# Designing a minibinder against a nuclear transport factor 2 family protein

The site posed a mixed chemical problem: aromatic and aliphatic side chains lay among acidic, basic and other polar groups, so a binder had to cover greasy surface without leaving those groups short of partners. The target was a nuclear transport factor 2 family protein from Microbacteriaceae, and the binder had 68 residues. All structures and binding outcomes were computed, not measured.

Target sequence: MTYTHEELSTIAEIRDLQERYCRGIDRADADILRSVYWEDAQDEHGVFRGDREEYVAWVIPVVRERFAVLQHVLGQTHAEIDGDFAYAETYFVQHSLRPDGVTYASPGRYIDRLERRNGEWRILERQTLMSFFYATATADTEKQAAAGFPVGCMDREDASYVRGPLLQERAPVL

Starting binder: MTKEELDALEKEADSMKLDDPAQAKKLLEIVIKLMKNGDKERRLKMAPEFHKVMGFLDKNGVHPKVQV

Predicted complex (target, then binder):
């Protein structure tokens, strides 16, 4: 199949939305989460069903209270474009570290209906499908700390918000 | 689900107490049904109950897995 430039641009934009969702959810960033959904979007997420503002209000406390580290890894996305609508299936694995040191992983899929409005694509409907949960294990936090790597944050202090040089002296955050 | 079925579930949830993990798990199942099948007003009422029941379970060593 040969894609047009417009189709390739749309596919890239859809993938970016999914990646930004992961940035938002993994860092409990309500602004990033809102940015990937239309205001009137509907989300069905396991125990949750509702509009964008309901989802953001529900999921932020879940993420902050239930995880010390949350990391979504996206697999393949298949997207089909139909005018101002698109349909995407994205595979993912959620890696979870609880505050008590227990880890688990949960593969799933995001089933998305997206809409283009004024040249911009966002999620209009999302249904999250659970595949299964992996067996739990205990994280080795002492070895992790001893490894000397910087640790990410579940907030705006995360290194991914830095713009400009990463490995040089940074200016104070304004 | 019908409005009558949802009303009955909500009345049951309103009458339940967080006495022990078994009761809390049962209440959680009811709250989830109300959140998934209810209208916006019902979902907004039940969302705080979800967080409260999850908190109780956490304090009692029961940690339901969550996918987001």
């Amino acid at each position: 199949m040969t894609y047009t430039h417009e189709e390739l641009s749309t596919i890239a934009e859809i993938r970016d939305l999914q990646e930004r969702y992961c940035r938002g959810i993994d860092r409990a960033d309500a602004d990033i989460l809102r940015s990937v959904y239309w205001e009137d979007a509907q989300d069905e997420h396991g125990v949750f069903r509702g509009d964008r503002e309901e989802y953001v209000a529900w999921v932020i406390p879940v993420v902050r209270e239930r995880f010390a580290v949350l990391q979504h890894v996206l697999g393949q996305t298949h997207a089909e474009i139909d005018g101002d609508f698109a349909y995407a299936e994205t595979y993912f694995v959620q890696h979870s570290l609880r505050p008590d040191g227990v880890t688990y992983a949960s593969p799933g899929r995001y089933i998305d209906r997206l809409e283009r409005r004024n040249g911009e694509w966002r999620i209009l409907e999302r249904q999250t499908l659970m595949s299964f949960f992996y067996a739990t294990a205990t994280a080795d936090t002492e070895k992790q700390a001893a490894a000397g790597f910087p640790v990410g944050c579940m907030d705006r202090e995360d290194a991914s918000y830095v713009r400009g040089p990463l490995l040089q002296e940074r200016a104070p955050v304004l | 689900m019908t409005k009558e079925e949802l009303d009955a579930l909500e009345k049951e949830a309103d009458s339940m107490k967080l006495d022990d993990p078994a009761q809390a798990k049962k209440l959680l199942e009811i709250v989830i049904k109300l959140m998934k099948n209810g209208d916006k007003e019902r979902r907004l009422k039940m969302a705080p109950e979800f967080h409260k029941v999850m908190g109780f379970l956490d304090k009692n060593g029961v940690h339901p897995k969550v996918q987001v």

Each variant was made from the best design so far, the incumbent, and compared with it.

## 1. M35L+K40V+M54N+K65W

Binder M35 touched target W58, K40 formed a salt bridge with target D51, M54 met target R66, and K65 lay against target Y104 and F133. Predicted binding deteriorated sharply after these edits. No reliable pose emerged, so the loss could not be traced to any one edit. The starting design remained the incumbent.

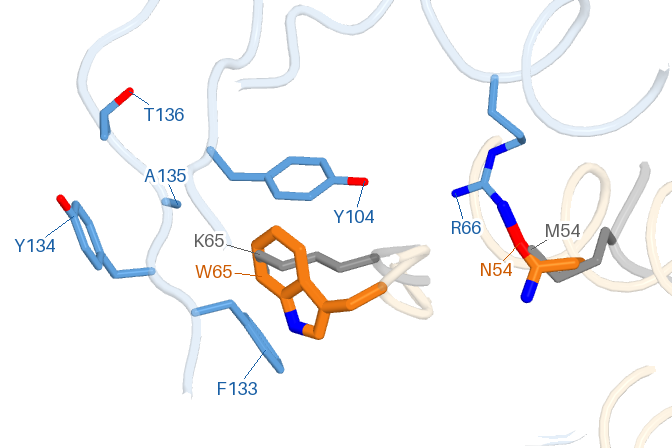
K65W and M54N near target R66, Y104 and F133, with old side chains gray, new ones orange and target residues blue. The close-ups each come from a single predicted structure, whose polar contacts are dashed; the text counts only contacts that most of the models share.

## 2. F50W

Binder F50, in the third helix, rested on target V47 and W58. In the predictions, F50W seemed to help, and it was carried forward. Tryptophan kept both partners and added target V62, suggesting that its larger ring covered this hydrophobic patch better. Binder M35 also shifted from target W58 to V47 and F48.

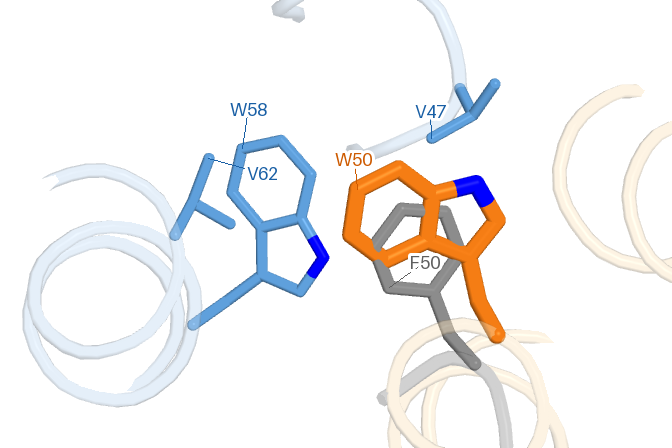
F50W with target V47, W58 and V62.

## 3. L44K+Q67Y

Binder L44 touched target E54, while Q67, in the tail, met target F92 and M130 and hydrogen-bonded to S106. Computed binding strength seemed lower than the incumbent's, and the edits were dropped. Y67 gained hydrogen bonds to the backbone of target P107, S131 and F132, but K44 only grazed E54, and binder V66 lost its bond to target Y104. The added contacts apparently did not cover the costs.

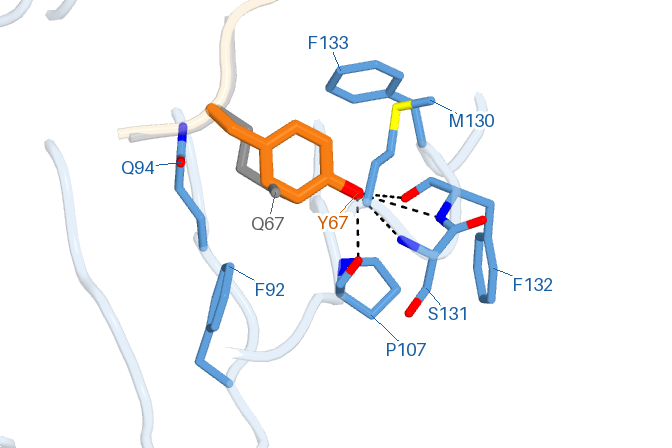
Q67Y with target F92, P107, M130 and F133.

## 4. H51A+V68N

Binder H51 lay against target W58, P61 and V62. The terminal V68 touched target I25 and V59, and its backbone hydrogen-bonded to target Y21, H45, Q94 and Y110. Modelled binding deteriorated greatly, and the incumbent stood. The pose shifted, with A51 making little contact and N68 nothing lasting. A polar side chain probably suited the valine's site poorly, though H51A may have contributed.

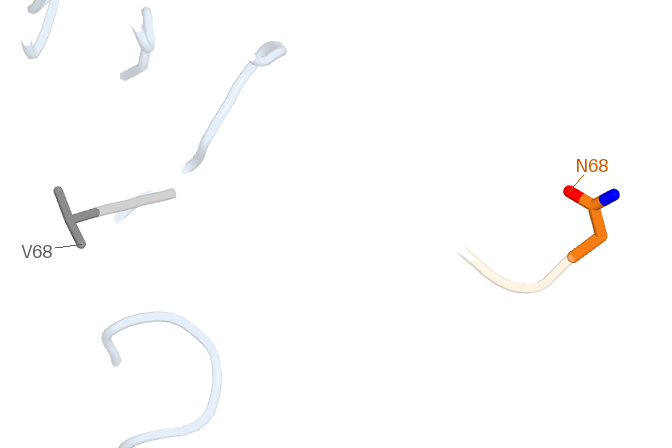
V68N, with the old binder laid onto the new pose and no target residue close enough to draw.

## 5. K65I+V66L

Binder K65 touched target Y104 and F133 and bonded to the Y134 backbone, while V66 met target R66. The edits seemed to do little to predicted binding and were not kept. I65 lay on target M130 and F133, and L66 added target F67 while preserving its backbone bonds to Q94 and Y104. The lysine's charge appeared dispensable.

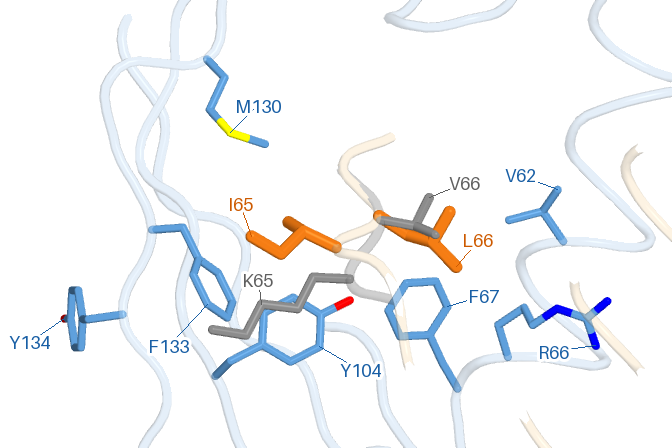
V66L and K65I with target R66, F67, M130 and F133.

## 6. M54Y+V68A

Binder M54 leaned on target R66, and V68 sat against target I25 and V59. Expected binding strength was far below the incumbent's, so neither edit was kept. The binder could not be placed with confidence. Alanine may have underfilled the valine's site, or tyrosine may have crowded R66.

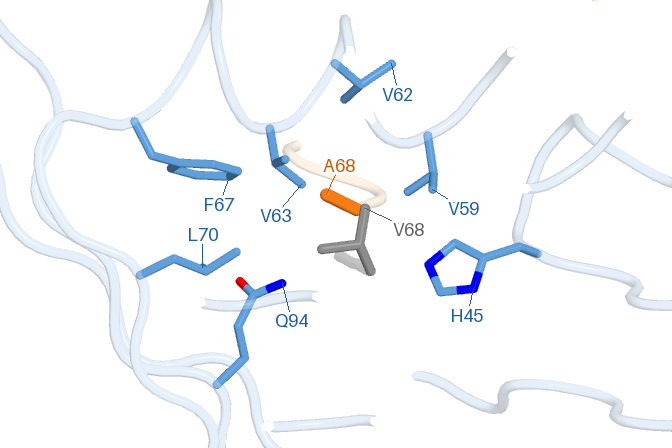
V68A with target H45, V59, V63 and Q94.

## 7. H51I+K65L

Binder H51 hydrogen-bonded to the backbone of target W58, and K65 lay along target Y104 and F133. Predicted binding remained comparable, leaving the incumbent in place. I51 lost that bond but still touched target W58 and V62, and L65 retained the aromatic partners. Nonpolar contact seemed an adequate substitute at these positions.

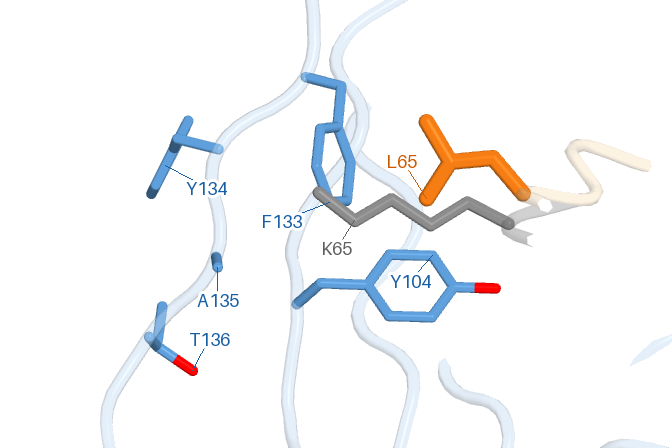
K65L with target Y104, F133 and Y134.

## 8. K40A+D58N+K65Q+V66A

Binder K40 and D58 formed salt bridges with target E54 and R66, respectively. K65 touched target Y104 and F133, and V66 touched R66. The edits seemed to hurt modelled binding badly and were discarded. The salt bridges vanished and A66 kept only backbone bonds, although Q65 held the aromatic contacts. Lost charge pairing and thinner packing were both plausible causes.

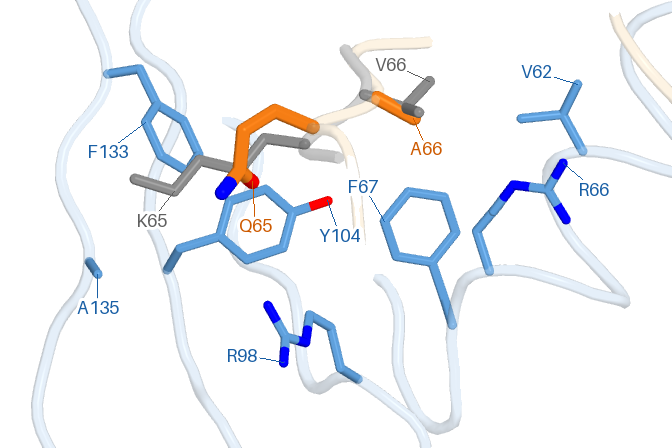
V66A and K65Q with target R66, F67, Y104 and F133.

## 9. L44F+D58E

Binder L44 rested against target E54, and D58 paired with target R66. Computed binding strength seemed lower than for the incumbent, which stayed. E58 preserved the salt bridge, but F44 scarcely reached E54, and the binder's tail lost hydrogen bonds to target R66 and Y134. Since variant 3 also replaced L44, losing leucine was a reasonable but unproven explanation.

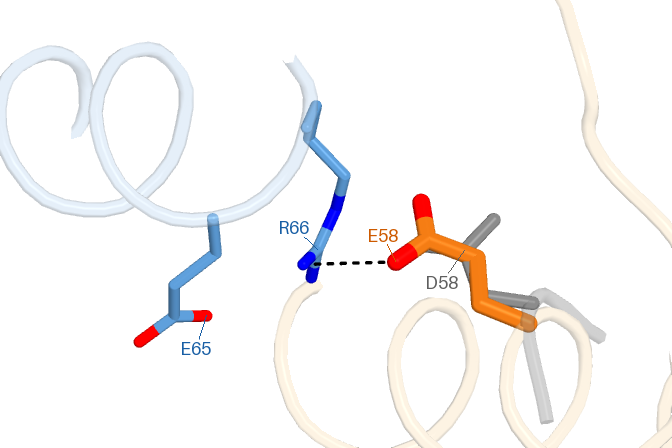
D58E with target E65 and R66.

## 10. W50F+H51N+H63Y+V66L

Binder W50 and H51 both touched target W58 and V62, H63 met target R98, and V66 met target R66. Predicted binding deteriorated steeply, and the edits were set aside. F50 kept tryptophan's partners, N51 bonded to W58, Y63 added target D100, and L66 moved onto W58 and V62. These contacts did not explain so large a loss, though undoing F50W probably contributed.

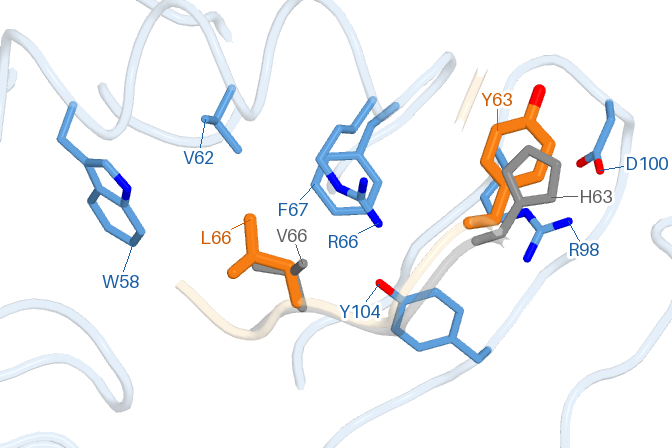
V66L and H63Y with target W58, V62, R98 and D100.

## 11. K36H+H51N+D58E+K65I

Binder K36 brushed target G46 and V47, and H51 lay on target W58, P61 and V62. D58 paired with target R66, and K65 touched target Y104 and F133. Together the edits seemed to help computed binding, and all four entered the incumbent.

H36 had no stable contact, N51 hydrogen-bonded to target E65 and R66, E58 bridged target R66 and R98, and I65 met target M130 and F133. A richer polar network may explain the gain. However, H51N, D58E and K65I had each appeared in variants that brought no improvement, so none could be credited alone.

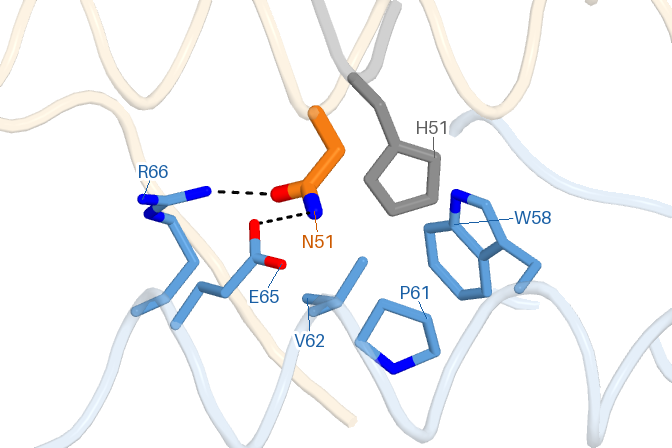
H51N with target W58, V62, E65 and R66.

## 12. R43D+E58N

Binder R43 hydrogen-bonded to the backbone of target R49, and E58 paired with target R66 and R98. Predicted binding strength fell far below the incumbent's, and the variant was dropped. With no dependable pose, the reasons were conjectural: aspartate may have been repelled by target D51 and E54, and neutral asparagine could not form salt bridges.

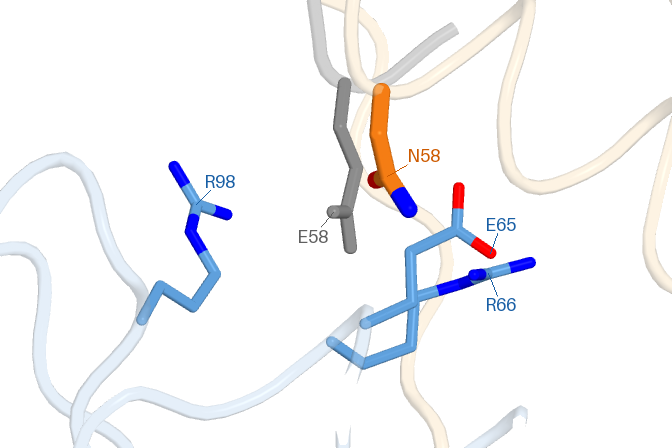
E58N with target E65, R66 and R98.

## 13. G55E+P64W+I65P+V66N

Binder G55 and P64 grazed target R66 and R98, respectively. I65 touched target M130 and F133, and V66 touched target R66 and F67. Modelled binding deteriorated severely, so the incumbent stood. E55 brought negative charge near target E65, W64 only skimmed F133, P65 kept isoleucine's partners, and N66 bonded to R66. Binder H63 lost its contacts with target R98 and D100. Repulsion and a disturbed tail were likely contributors.

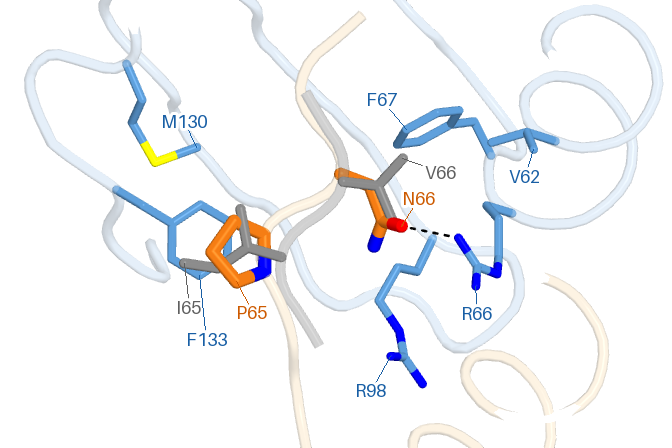
V66N and I65P with target R66, F67, M130 and F133.

## 14. K3D+M54A

Binder K3, in the first helix, had no lasting target contact, while M54 touched target R66. The edits seemed to help predicted binding, and both were carried forward. D3 stayed off the interface, A54 hardly reached R66, and binder A47 gained a backbone hydrogen bond to target W58. The smaller residue may have let the third helix settle better, though a charge effect from K3D could not be excluded.

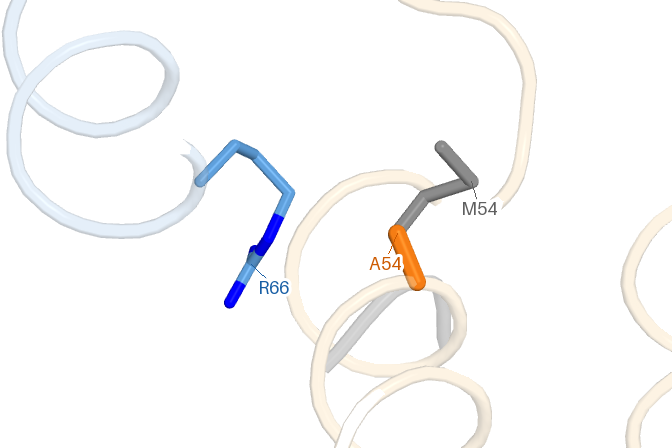
M54A with target R66.

## 15. K52E

Binder K52, in the third helix, had no persistent target partner. Expected binding strength seemed level with the incumbent's, and the edit was not kept. E52 also lacked a partner, which probably explained why reversing the charge mattered little.

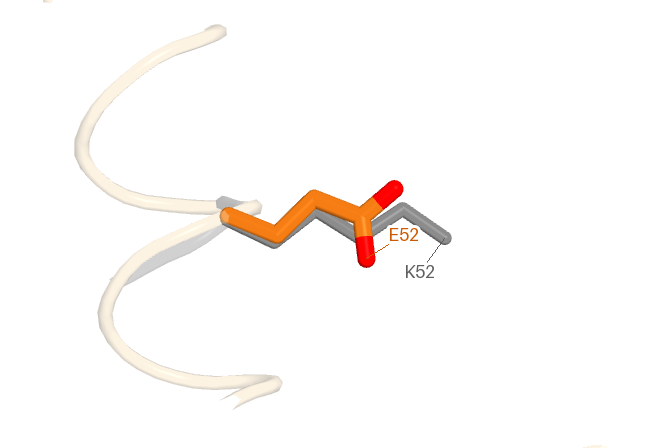
K52E, with no target residue close enough to draw.

## The final design and what the predictions favored

Variant 14 was best overall. It carried K3D+K36H+F50W+H51N+M54A+D58E+K65I and was predicted to bind far better than the start, with a confidently modelled interface.

Final binder: MTDEELDALEKEADSMKLDDPAQAKKLLEIVIKLMHNGDKERRLKMAPEWNKVAGFLEKNGVHPIVQV

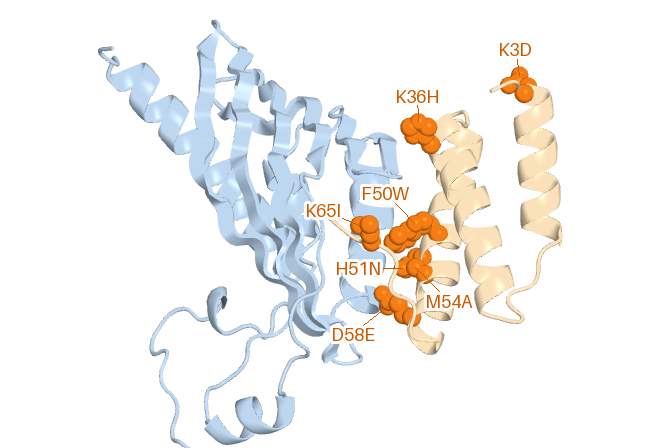
The final complex, with the target pale blue, the binder pale orange and side chains that differ from the start as orange spheres.

The predictions favored a binder with two hydrophobic anchors. Tryptophan at position 50, the only gain isolated by a single edit, covered target V47, W58 and V62, with binder I32 and M35 also touching V47. Valine at 68 met target I25, V59 and V63 while its backbone bonded to polar side chains.

Between these anchors, the predictions favored an acid at binder position 58 facing target R66. Asparagine at 51 and alanine at 54 belonged to the best combination, although 51 also tolerated isoleucine. Binder K40 paired with target E54, and binder R43 bonded to the target backbone. In the tail, position 65 accepted lysine, leucine or isoleucine against target F133, while binder H63, V66 and Q67 supplied packing and hydrogen bonds.

The predictions disfavored variants that replaced binder V68 or L44, neutralized position 58, put acids at 43 or 55, or made position 66 smaller or polar. Each of those warnings came from combined edits and remained an inference.